# Minibinder variants against a Coriobacteriaceae phospholipase C/D domain-containing protein

The target is a phospholipase C/D domain-containing protein from Coriobacteriaceae.

Target sequence: MPSWNIHIAQTQEVLARNCSLTRAVHDQNAFLFGNVVPDIRVGYMVPGIADPIPYRITHFAKPEPIPKPREDEFWHTFVAPVLHGADGSRVAALSIEDERERINRIHYPVRYENEPALIQDPQEVAAANSTAETDIEASRVDLTLGTWAHLLADNIWNTRVNEYLEAHGGRPSDSFRIKKQSDFDWFGRSRPLRLIPVASVRLIGAAARFAQYPIDRDLVIATVGVAHETVRVNEGTDQHPPYQLLTDEFFAQTFAEVVKQTISLFEERA

Starting binder sequence: SYNLLKDDNLSEDELREIFKELKKILEKFWEKYKKSGGFSGFTREEVRQYLDVARQAFFLFDRLFDYSDQ

Every structure and change in binding described here is predicted by computation, and none is measured.

1. The starting binder receives R55K and D66P together, and predicted binding is stronger. On the second helix, K55 keeps the arginine's salt bridge to target D185 without its close approach to the positive charge of target R189. In the C-terminal loop, P66 rests against target R56, where D66 had no stable partner. The binder also repositions, and its N9 and L10 lose their hydrogen bonds to target D174. Reduced repulsion and new packing may both help, but their contributions cannot be separated. This variant becomes the parent, the design on which further substitutions are made and judged.

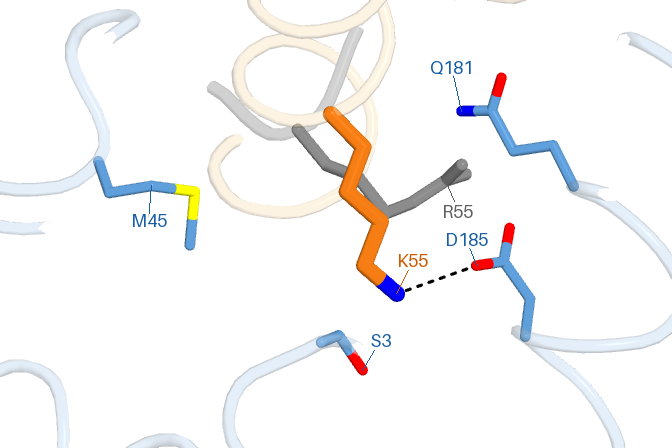
R55K near target M45, Q181 and D185, with the old side chain in gray, the new one in orange and target residues in blue. The close-ups each come from a single predicted structure, whose polar contacts are dashed; some don't hold up in repeat predictions, and the text doesn't count them.

2. W30H leaves predicted binding essentially unchanged. From the first helix, tryptophan covers target Y44, P47 and G48, while the smaller histidine reaches Y44 and P47. A single ring seems to serve about as well as the indole on this loop. The parent keeps W30.

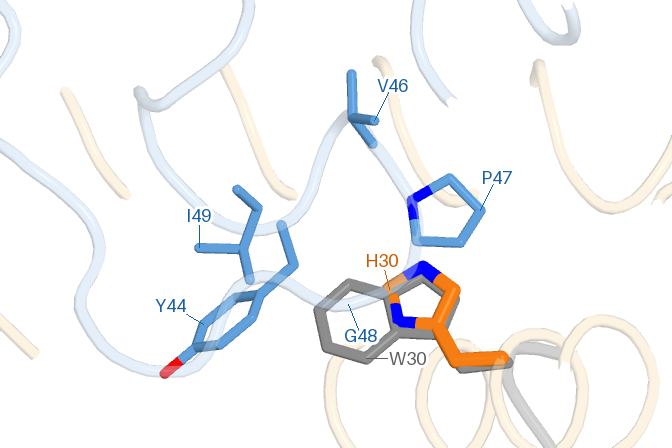
W30H beside target Y44, P47 and G48.

3. With R44Y and A57Y, both on the second helix, predicted binding is much weaker. Binder Y44 still meets target V233, but loses the arginine's hydrogen bond to the backbone of target R232. Binder Y57 presses against target Y44, which alanine only grazed. The binder moves, and its F19 and K23 come away from that target tyrosine. The bulky ring at 57 may displace the first helix, although the lost hydrogen bond could also be responsible. Neither substitution is kept.

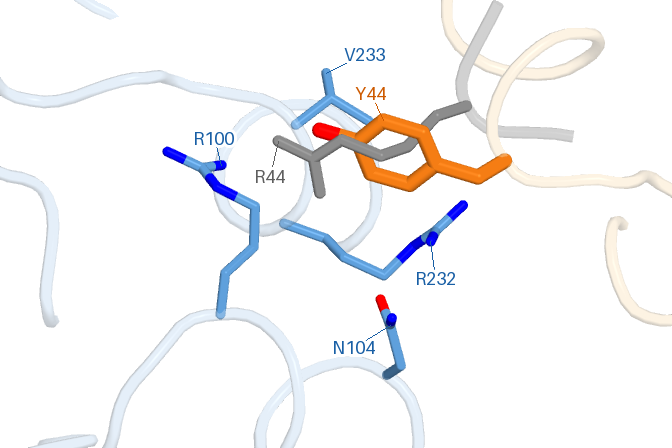
R44Y with target R100, N104, R232 and V233.

4. F58Y makes no appreciable difference to predicted binding. This second-helix ring stays against target V42 and Y55, and its new hydroxyl forms a hydrogen bond with target D39. Binder K23 also gains a hydrogen bond to target Y44. The cost of removing water from polar groups may cancel what these bonds provide. F58 stays.

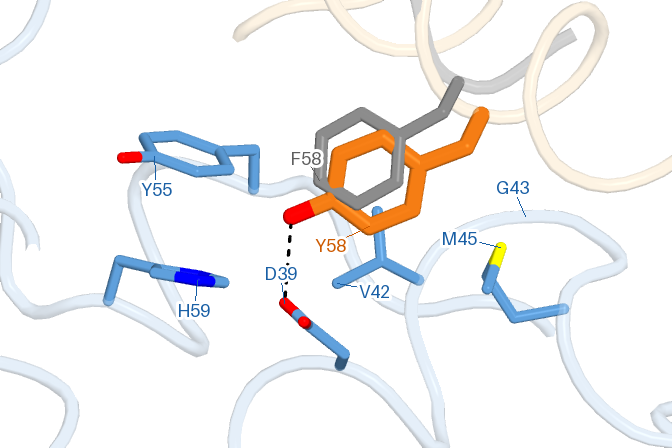
F58Y among target D39, V42, M45 and Y55.

5. The T43E variant is predicted to bind about as strongly as the parent. Threonine, in the loop just before the second helix, has no persistent target contact, and glutamate only brushes target R232. The close approach between the positive charges of binder R44 and target R232 disappears, with no evident benefit. The substitution is dropped.

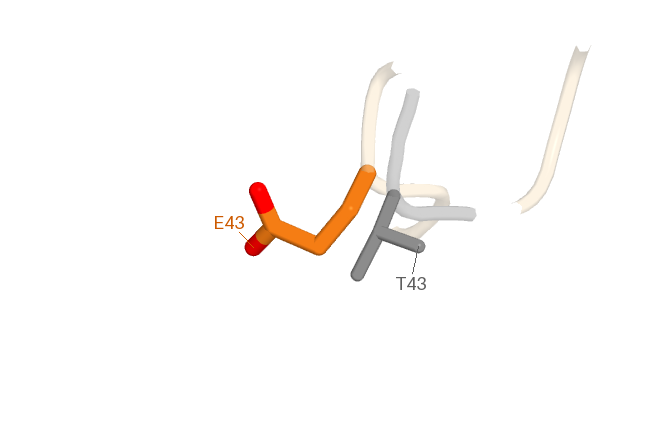
T43E, with no target residue near enough to be shown.

6. F39A weakens predicted binding sharply. From the loop between the binder's helices, phenylalanine spans target P47 and the helical surface formed by target G225, V226 and E229. Alanine gives up this patch and merely skims target H107 and Y108. The binder settles differently, with W30 leaving target Y44 and Y33 leaving target P47 and A222. New contacts, including a salt bridge from binder D62 to target K180, do not compensate. The phenyl ring appears to anchor this end of the interface, and the parent retains it.

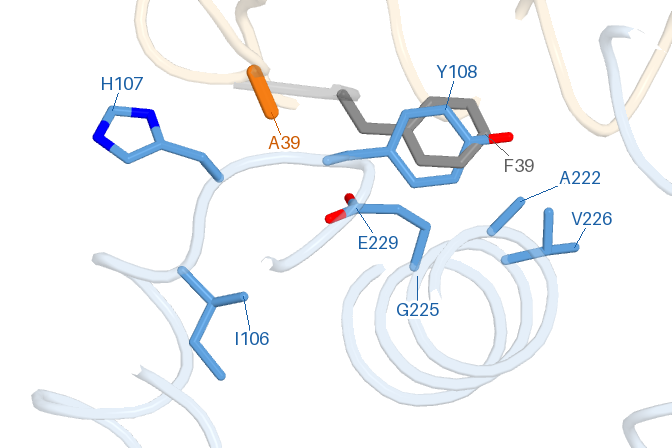
F39A with target H107, Y108, G225, V226 and E229.

7. W30Y gives stronger predicted binding. Tyrosine lies against target P47 and G48 as tryptophan did, but no longer reaches target Y44. Aromatic rings often stack well on proline, and tyrosine may fit here better than either the larger tryptophan or the smaller histidine. No new contact appears, however, so the contacts alone do not explain the gain. The parent now carries R55K, D66P and W30Y.

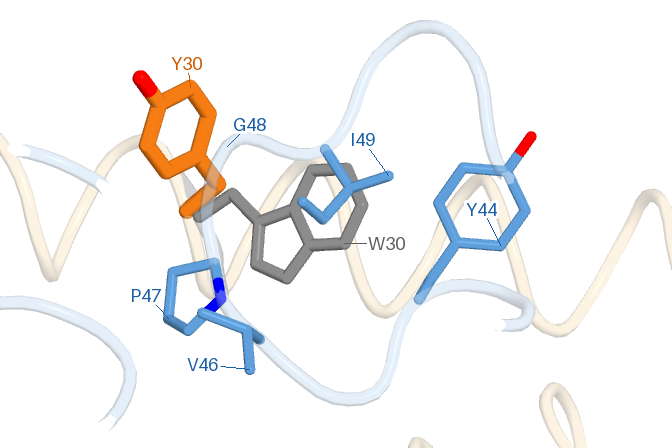
W30Y alongside target Y44, V46, P47 and G48.

8. Predicted binding is stronger with V47S. Early in the second helix, valine sits against target E229 and V233. Serine lets go of V233 but remains against E229 and forms a hydrogen bond with it. Nearby, the backbone of binder F42 gains a hydrogen bond to target R232, while farther away binder F61 loses touch with target P54. A small hydroxyl side chain plausibly suits the glutamate better than a branched hydrocarbon does, and it may let the neighboring loop approach more closely. V47S joins the parent.

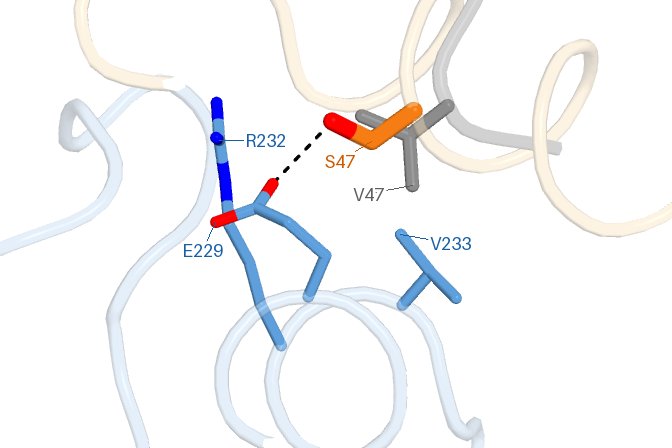
V47S next to target E229, R232 and V233.

9. After S40R, predicted binding is about the same. Serine in the connecting loop makes no lasting contact, and arginine reaches only the fringe of target H107 and Y108. Elsewhere, binder R48 gains a hydrogen bond to the backbone of target V233, but binder D52 comes near the similarly charged target D185 and binder F61 leaves target V42. These changes may offset one another. S40 is retained.

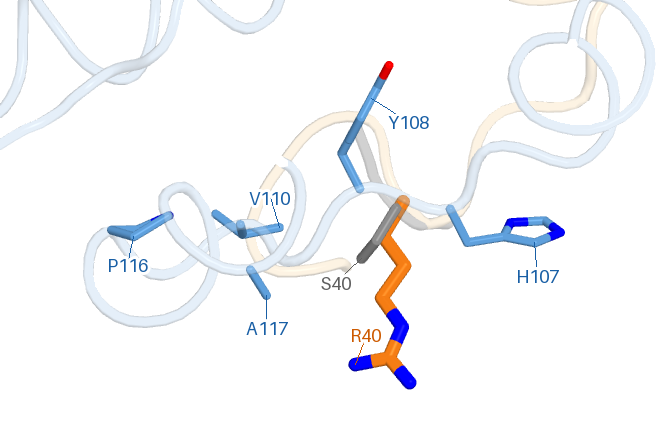
S40R near target H107, Y108 and V110.

10. F39M results in weaker predicted binding. Methionine preserves the contacts with target G225, V226 and E229 but misses target P47, and a new contact between binder S40 and target Y108 does not make up the difference. The loss is milder than with alanine, suggesting that hydrophobic bulk does part of the job, while a rigid, flat ring better bridges the target's loop and helix. The parent keeps F39.

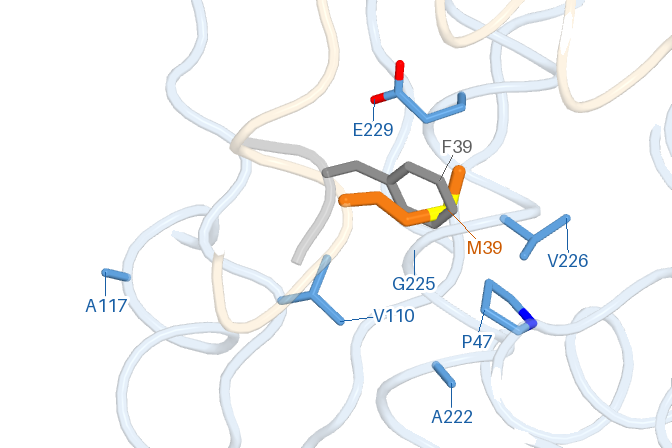
F39M with target P47, G225, V226 and E229.

11. P66W holds predicted binding level with the parent's. Proline makes only glancing contact with target R56 in this parent. Tryptophan spreads across target Y55, R56, K62, P63 and P67, and its backbone forms a hydrogen bond with R56. The contacts do not explain why this broader footprint brings no gain, though ordering a flexible tail could carry a cost. P66 remains.

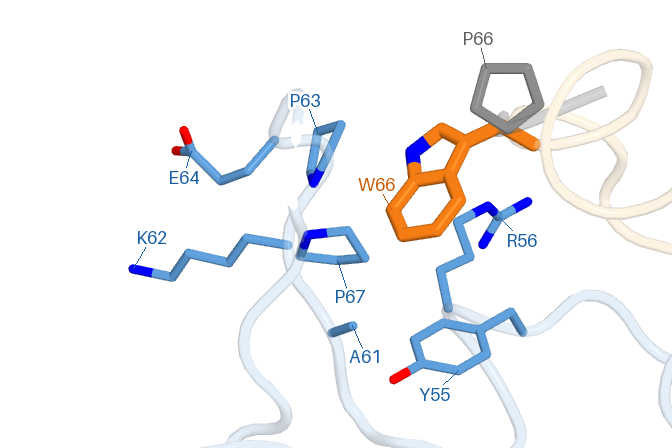
P66W among target Y55, R56, K62, P63 and P67.

12. Combining G37F with F58Y produces no clear change in predicted binding. In the connecting loop, glycine has no regular partner, and phenylalanine scarcely reaches target Y112. Binder Y58 keeps the contacts of F58 with target M1, D39, V42, M45 and Y55, and again adds a hydrogen bond to D39. Since F58Y alone is neutral in variant 4, the simplest reading is that neither substitution matters much. Both are set aside.

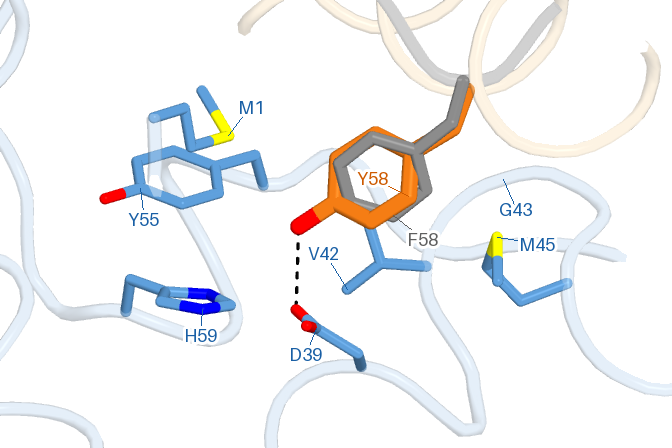
F58Y surrounded by target M1, D39, V42, M45 and Y55.

13. With S40Y, predicted binding is comparable to the parent's. Tyrosine makes marginal contact with target Y108, where serine had no consistent partner. Binder L4 and N9 pick up contacts with target F176 and D174, respectively, while binder F59 loses target R177. Taken with S40R, this suggests that position 40 lies at the rim of the interface, where a larger side chain finds little to hold. The parent is unchanged.

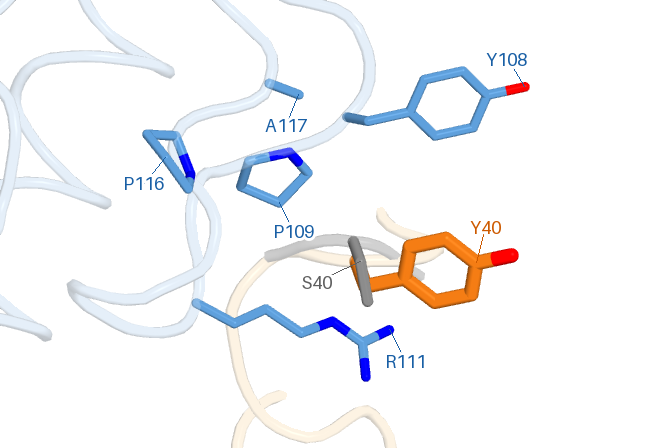
S40Y near target Y108, P109 and R111.

14. A57S is neutral for predicted binding. Like alanine, serine sits against target Y44, and it adds a hydrogen bond to that residue's backbone. Binder R48 and L51 also gain interactions with target V233. There appears to be room for a hydroxyl here, but its bond may simply replace one to water. A57 is kept.

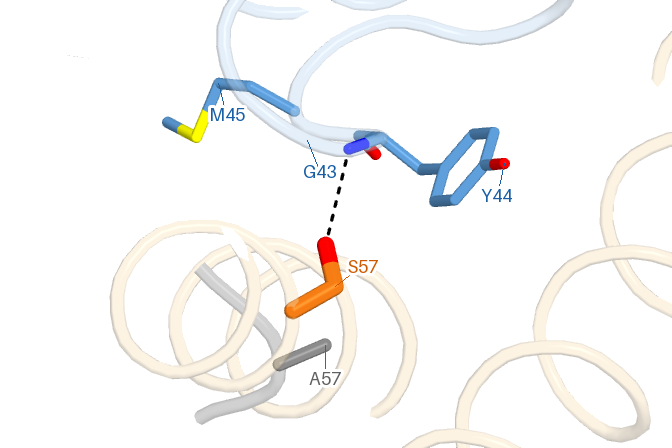
A57S beside target G43, Y44 and M45.

15. F61Y neither strengthens nor weakens predicted binding noticeably. Near the end of the second helix, phenylalanine touches target V42 and Y44, whereas tyrosine lies against target G43 and P52. The ring seems to trade one patch of loop for another of similar value. The substitution is not carried forward.

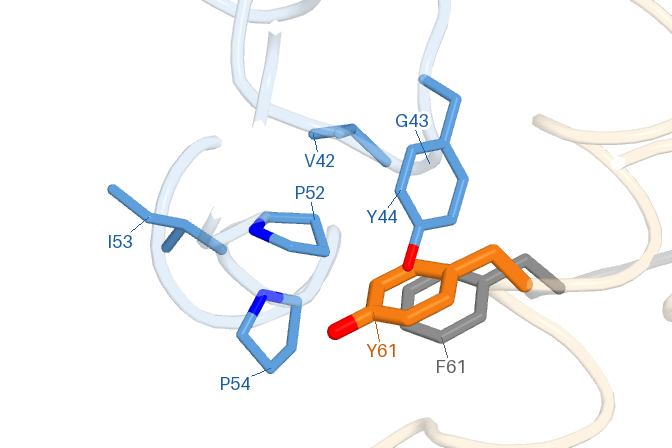
F61Y with target V42, G43, Y44 and P52.

The best design overall is variant 8, which carries W30Y, V47S, R55K and D66P. Its predicted binding is much stronger than that of the starting binder, and its interface is modelled with confidence.

Final binder sequence: SYNLLKDDNLSEDELREIFKELKKILEKFYEKYKKSGGFSGFTREESRQYLDVAKQAFFLFDRLFPYSDQ

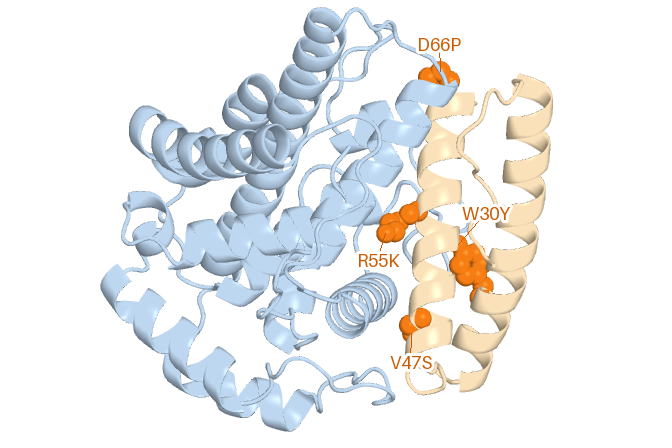
The final complex, with the target in pale blue, the binder in pale orange and the side chains that differ from the start as orange spheres.

Against this target, the predictions favor aromatic side chains around the loop running from target V42 to P47. The clearest requirement is at binder position 39, where phenylalanine links target P47 to the helix bearing G225, V226 and E229. At binder position 30, also against target P47, tyrosine is preferred. Binder positions 58 and 61 accept either phenylalanine or tyrosine. Binder F19, K23 and L26 surround target Y44, and binder Y33 and Y50 flank target P47, though these positions are not varied.

Among polar contacts, the predictions favor serine at binder position 47, facing target E229. Lysine at 55, paired with target D185 and clear of target R189, is favored in combination with proline at 66. Binder R44, which bonds to the backbone of target R232, and a small residue at 57 are the safer choices, since replacing both with tyrosine greatly weakens predicted binding. That pairing and the loss of the ring at 39 are the changes to avoid. Larger side chains at binder loop positions 37, 40, 43 and 66, and extra hydroxyls at 57 and 58, are tolerated but bring no predicted gain over the residues in the final design.